The binder covers a tyrosine-rich surface, made mostly of β-strands and bordered by loops, on a DUF3575 domain-containing protein from Chitinophaga. It is a 65-residue minibinder that lays its first helix across this surface, rests its second helix against a loop, and pairs its C-terminal strand with a strand of the target.

Target sequence: MTKLIAVALLSTLPLTTAAQKDSLPDNGLKPLQIKGNLMLPGIGFSLERKLSHRTSLHAEMDLVGYYYYTYSDYYGGDWGYELVPVARLEERFYYNLRKRLARGKSMRNNSGNFFAISGSYFFGTVANRNMGRSQWAFSLQPLWGMQRGVGKHFSFDARFGLGPVYYSDLRRWEVQPRAQLMLGYVIK

Starting design: DQTAARMLHRRAKEHMKDKIEKKLKDDLAEIRKKFGGKKAEKLAEKVLKAFLKAYKNIQVHVNPM

The predicted pose of the binder on its target:
């Protein structure tokens, strides 16, 4: 019940900012930001498009790697790996841009803190060594995040969230946490 | 991201259980083929005990991020 209230509150914030037009300085969100990203583990590509002075649409395509090791006193050890493509789409509301500007903090490369609602589609395993493949899954997760520009061409991104995931191979919903760290190279 | 890691952990554990079960079947068949009578029963009992202990104590490690 409390998770539903939090999601409802987060979903209303972008609507209020979209109704405003102002003449803020050009030290806000970029019209378009394109990045190549590294995560531990994985690689990805993202695009962030400005929707308003405080909101953006972020699209991301990742290839995530997993390594596992199992051991049994009777059989011995076994290992494997798994590669999973993930597509993500999220709407971000940056709530501290004005505060950062007033305090003289960097606004470079969409630096700021945000709330978001994020949808992720897990395509299922595209490569593995020793196991059957996972099926697709879909998540819809409210999250909090931060993004910081580092110099002209780099960014750091951290996102933390919690919300429902549908697992097609279990045919049920579960609530799962999300913690994601990314180091980006800003292409545009 | 816990989404995929949770499912991988479960599948990896199930995969090892399958390997343990297959090994037990093969070991019992080999014992029956190579030994007779009381000796075969004694060895089969030892193998079954080892199997049951290992089945309960499977270690699974996944490196999610």
């Amino acid at each position: 019940m409390t998770k539903l209230i939090a999601v409802a509150l987060l979903s209303t914030l972008p609507l209020t900012t979209a109704a405003q037009k102002d003449s803020l300085p050009d030290n806000g969100l970029k019209p378009l930001q394109i990045k190549g990203n590294l995560m531990l583990p994985g690689i990805g590509f993202s695009l962030e498009r400005k929707l308003s002075h405080r909101t953006s649409l972020h699209a991301e395509m990742d290839l995530v790697g997993y390594y596992y090791y199992t051991y049994s006193d009777y059989y011995g050890g076994d290992w494997g790996y798994e590669l999973v493509p993930v597509a993500r789409l999220e709407e971000r509301f940056y709530y501290n841009l004005r505060k950062r500007l007033a305090r003289g903090k960097s606004m470079r490369n969409n630096s700021g803190n945000f709330f978001a609602i994020s949808g992720s589609y897990f395509f299922g395993t595209v490569a593995n060594r020793n196991m059957g493949r996972s099926q697709w899954a879909f998540s819809l997760q409210p999250l909090w995040g931060m993004q910081r520009g580092v110099g002209k061409h780099f960014s750091f991104d951290a996102r933390f969230g919690l919300g429902p995931v549908y697992y097609s191979d279990l045919r049920r919903w579960e609530v799962q946490p999300r913690a994601q760290l990314m180091l980006g190279y800003v292409i545009k | 991201d816990q989404t995929a890691a949770r499912m991988l952990h479960r599948r990896a554990k199930e995969h090892m259980k399958d390997k343990i079960e297959k090994k037990l079947k093969d070991d019992l068949a080999e014992i029956r083929k190579k030994f007779g009578g009381k000796k075969a029963e004694k060895l089969a009992e030892k193998v079954l005990k080892a199997f049951l202990k290992a089945y309960k104590n499977i270690q699974v490690h996944v490196n999610p991020m």

All structures and binding effects described here are predicted by computation, and none should be taken as an experimental result. Each variant makes one change to the running best, which begins as the starting design.

## Variant 1: K23→V

With K23→V in the binder's first helix, predicted affinity decreases. Valine still lies against target Y74 and Y75, as lysine does, so the contacts offer no clear explanation. One possibility is that a short, β-branched side chain suits the helix less well. Lysine stays.

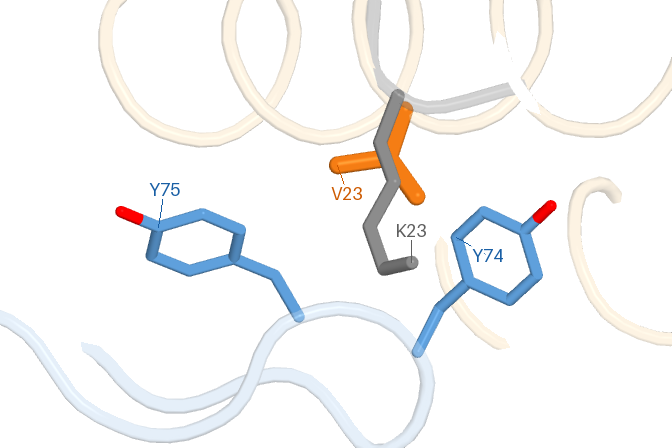
K23→V beside target Y74 and Y75, with the old side chain in gray, the new one in orange and target residues in blue. In every panel, a dashed line is a polar contact in that particular model; the text goes by what most predictions agree on, which may be fewer bonds.

## Variant 2: R6→K

R6→K, early in the same helix, leaves predicted affinity about the same. Lysine preserves the salt bridge to target E174 and avoids arginine's close approach to the like-charged target R172. Any relief of repulsion brings no evident gain, and arginine is kept.

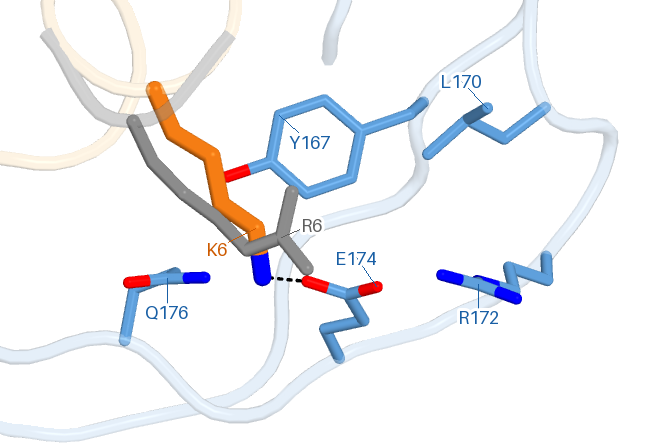
R6→K with target Y167, L170, R172, E174 and Q176.

## Variant 3: I20→F

The first-helix change I20→F is strongly disfavored by the calculation. Isoleucine sits against target S72 and Y74, whereas phenylalanine meets S72 and Y75. Binder M16 also loses target Y71 and S72, and binder Q59 loses its backbone hydrogen bond to Y71. The rigid ring may be prying this region apart, and it is not adopted.

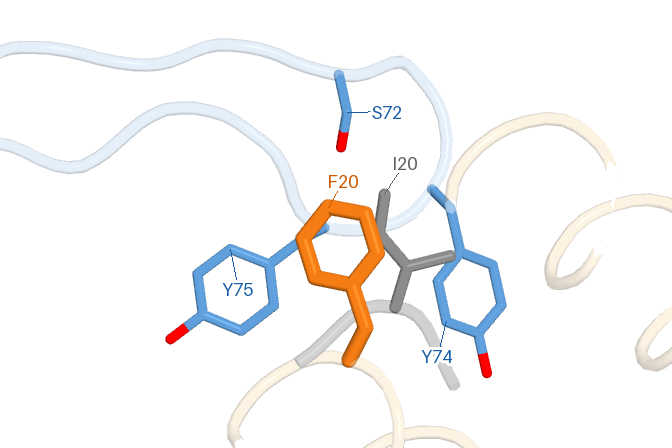
I20→F among target S72, Y74 and Y75.

## Variant 4: D27→Q

Farther along the helix, D27→Q is expected to enhance affinity. Glutamine keeps aspartate's hydrogen bond to target Y74 and adds packing against that residue, while binder K23 gains a hydrogen bond to the Y74 backbone. A longer, neutral side chain plausibly makes a better neighbor for the aromatic ring. This variant becomes the running best.

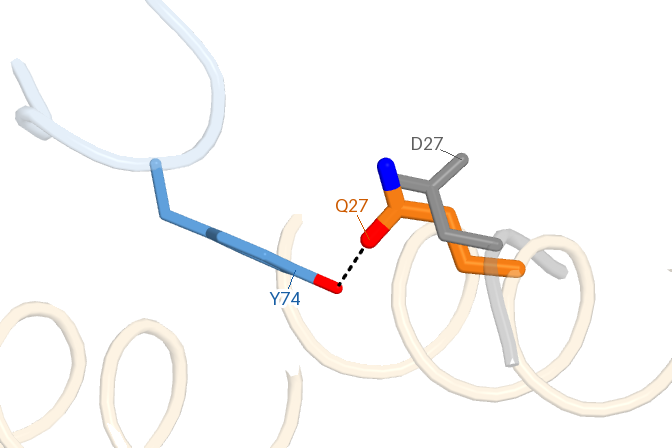
D27→Q next to target Y74.

## Variant 5: A5→L

The calculation has no real preference regarding A5→L, near the start of the helix. Both side chains touch target Y66, and the larger leucine finds no additional partner. Alanine appears sufficient and remains.

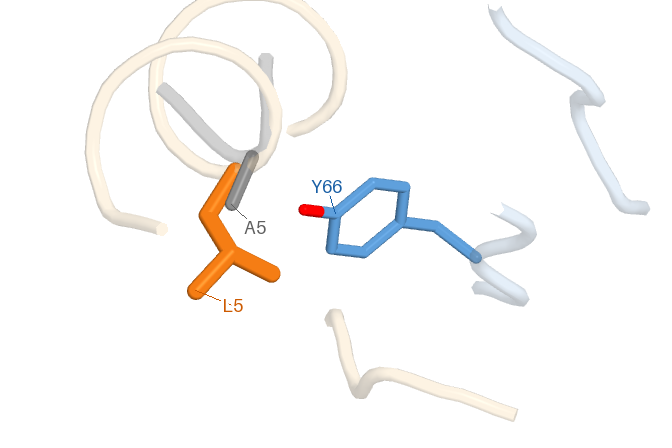
A5→L next to target Y66.

## Variant 6: I20→R

I20→R gives a poorer predicted binder. Arginine abandons target S72 and Y74 for Y75, and binder M16 loses its packing with target Y71, S72 and Y75. The new charge gains no salt bridge, and, like phenylalanine, arginine seems to disturb a nearby hydrophobic contact. The running best retains isoleucine.

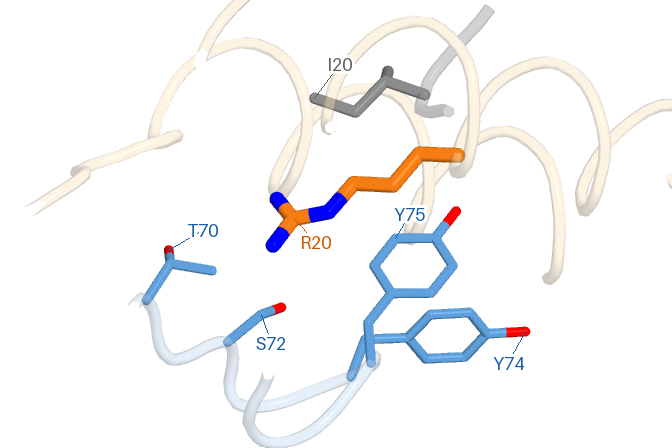
I20→R with target T70, S72, Y74 and Y75.

## Variant 7: T3→Y

At the beginning of the helix, T3→Y is expected to reduce affinity. Threonine nestles against target F122, V165 and Y167. Tyrosine keeps F122 but reaches elsewhere, touching target Q141, Q176 and R178 and hydrogen-bonding to R88, S120 and S139. These polar contacts may not repay the cost of displacing water and giving up the compact fit, so more contacts need not mean a better design. Threonine stays.

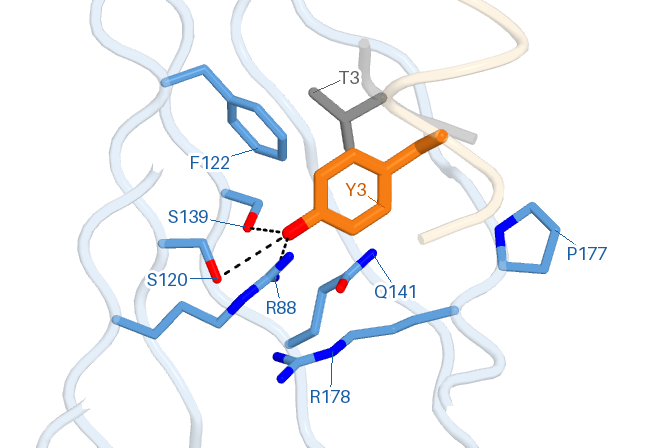
T3→Y among target R88, S120, F122, S139, Q141, P177 and R178.

## Variant 8: K19→Y

Predicted affinity decreases sharply with K19→Y, in the middle of the helix. Lysine forms a salt bridge with target D78 and both hydrogen-bonds to and lies against target Y75. Tyrosine merely grazes Y75 and cannot supply the positive charge, which probably accounts for much of the loss. The change is discarded.

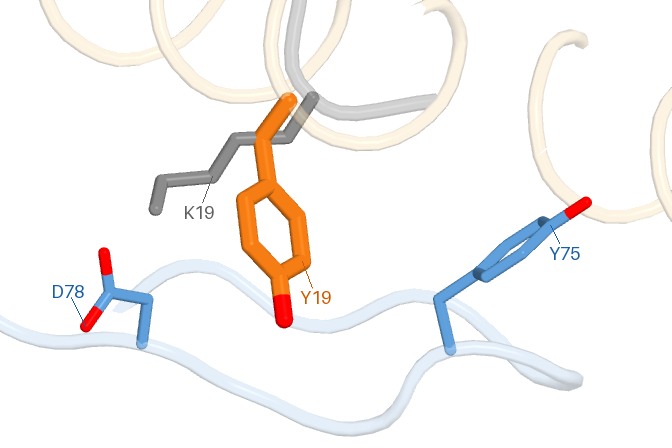
K19→Y near target Y75 and D78.

## Variant 9: L8→G

L8→G, also in the first helix, yields a much poorer predicted binder. Leucine fills the space by target Y66, Y68 and E82, while glycine only brushes Y68, E82 and M131. Removing the side chain likely leaves a gap by the tyrosine rings, and glycine also tends to destabilize helices. Leucine is retained.

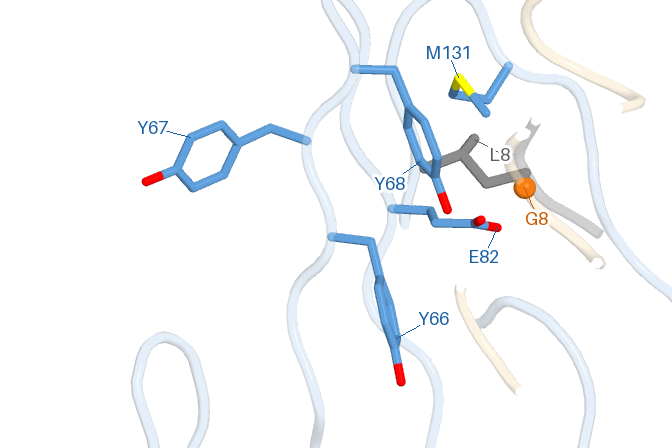
L8→G with target Y66, Y67, Y68, E82 and M131.

## Variant 10: N63→H

In the binder's C-terminal strand, N63→H is favored by the calculation. Histidine, like asparagine, pairs with target Y67 through the backbone and rests against it. Its ring might fit the tyrosine better, but the local contacts do not settle the reason. Contacts also shift at the distant N-terminus, where binder R6 gains a hydrogen bond to target Q176. H63 joins Q27 in the running best.

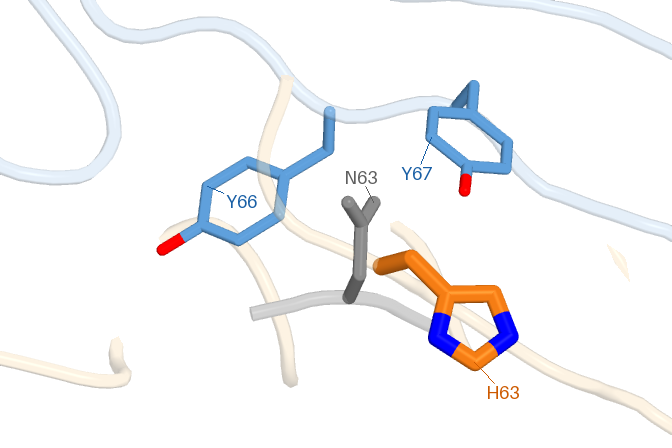
N63→H beside target Y66 and Y67.

## Variant 11: H61→Y

H61→Y, in the same strand, makes little difference to predicted affinity. The backbone hydrogen bond to target Y69 persists, and tyrosine adds packing against that residue. Backbone pairing may matter more here than the choice of ring. Histidine stays.

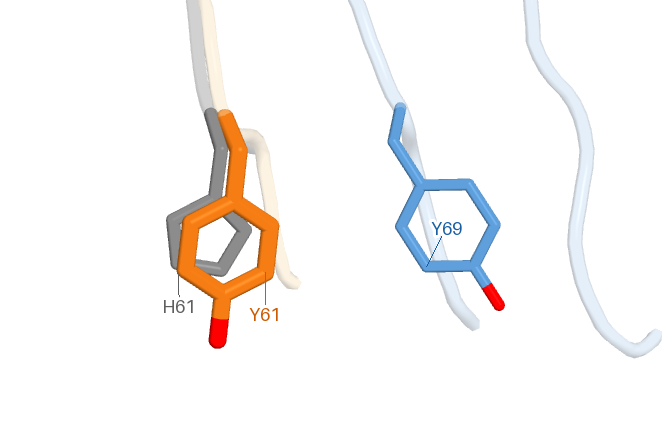
H61→Y next to target Y69.

## Variant 12: D1→E

With D1→E in the N-terminal loop, predicted affinity is essentially unchanged. Either acid forms a salt bridge with target R88 and touches F122. Glutamate gives up packing with target R178 and a backbone hydrogen bond to A179, but its backbone bonds to target Y66. The exchange seems roughly even, and aspartate remains.

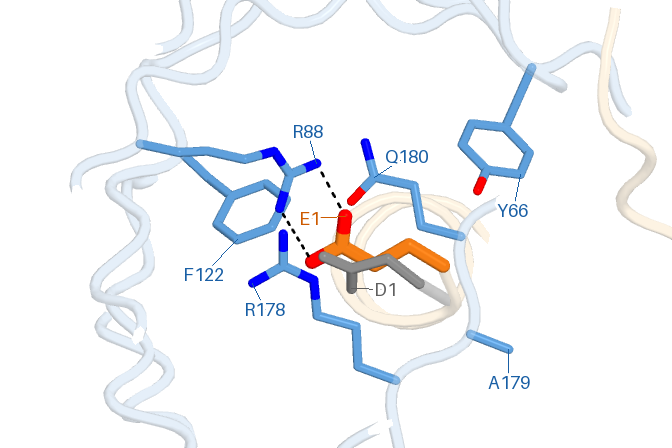
D1→E among target Y66, R88, F122, R178, A179 and Q180.

## Variant 13: R10→H

R10→H, back in the first helix, is disfavored by the calculation. Arginine lies along target Y167 and L170 and forms a salt bridge with D169. Histidine still touches D169 and L170, but loses both the salt bridge and Y167. Being shorter and mostly uncharged, it is probably a weaker partner for the aspartate. Arginine is kept.

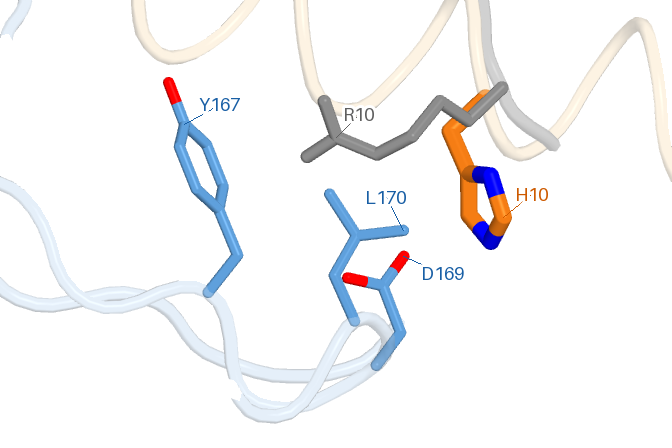
R10→H with target Y167, D169 and L170.

## Variant 14: I20→M

Predicted affinity increases with I20→M. Methionine holds on to isoleucine's partners, target S72 and Y74, whereas phenylalanine and arginine both lost Y74. In the binder's second helix, A54 gains contact with target D73 while A50 loses Y74. A flexible, unbranched, nonpolar chain may settle more comfortably into this space, although the contacts alone do not establish that. M20 is carried forward.

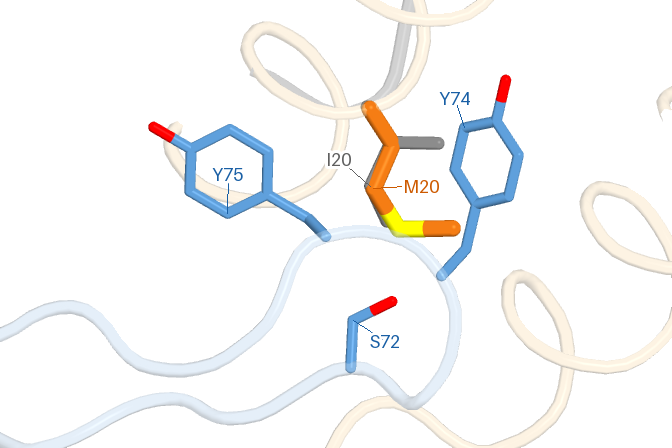
I20→M among target S72, Y74 and Y75.

## Variant 15: L8→K

L8→K is expected to reduce affinity greatly. Lysine keeps target Y66 and E82, even adding a salt bridge to E82 and a hydrogen bond to target S134, but it loses leucine's contact with target Y68. Burying a charge here may cost more than those bonds return. Together with the glycine result, this suggests a need for nonpolar bulk, and leucine stays.

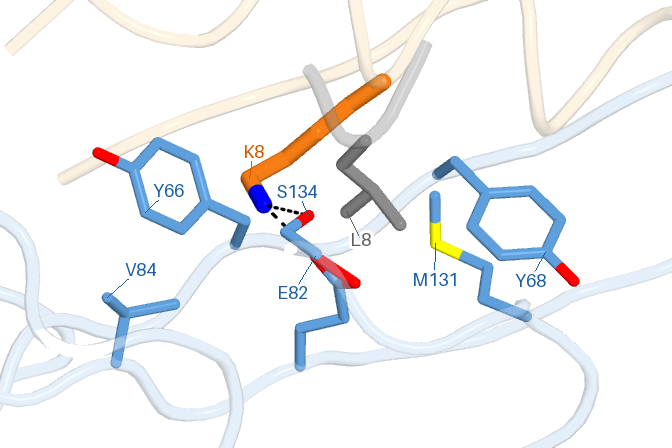
L8→K with target Y66, Y68, E82, V84, M131 and S134.

## The resulting design

The overall best combines D27→Q, N63→H and I20→M. It is a far better predicted binder than the starting design, and its interface is modelled with confidence.

Final design: DQTAARMLHRRAKEHMKDKMEKKLKDQLAEIRKKFGGKKAEKLAEKVLKAFLKAYKNIQVHVHPM

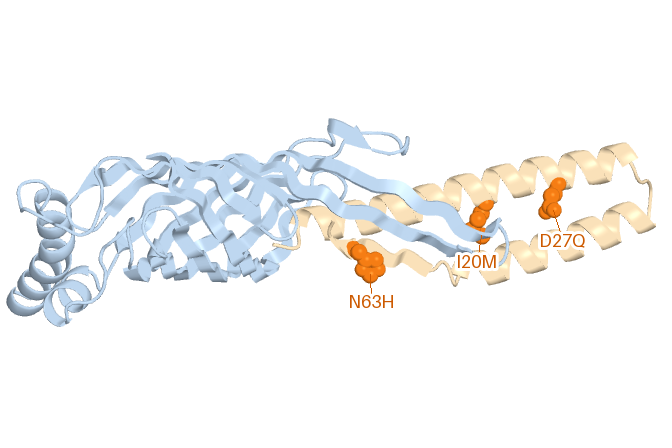
The whole final complex, with the target in pale blue, the binder in pale orange and side chains that differ from the start as orange spheres.

## What this target wants

The predictions favor a helix that brings well-fitted nonpolar side chains to the target's tyrosines. Binder position 8 is best served by leucine against target Y66 and Y68, and position 20 by methionine against target S72 and Y74. Around the same Y74, lysine is preferred to valine at binder position 23, and glutamine to aspartate at 27. At position 3, compact threonine is favored over tyrosine.

Long, positive side chains are favored where binder K19 meets target D78 and binder R10 meets target D169. Along the binder's strand, positions 59, 61 and 63 pair through the backbone with target Y71, Y69 and Y67, with histidine preferred to asparagine at 63. Binder positions 1, 5, 6 and 61 tolerate the alternatives tried.

The calculations argue against emptying or charging position 8, placing phenylalanine or arginine at 20, and trading the salt bridges at 10 and 19 for rings. Extra polar contacts are not predicted to help when they come at the expense of a good nonpolar fit.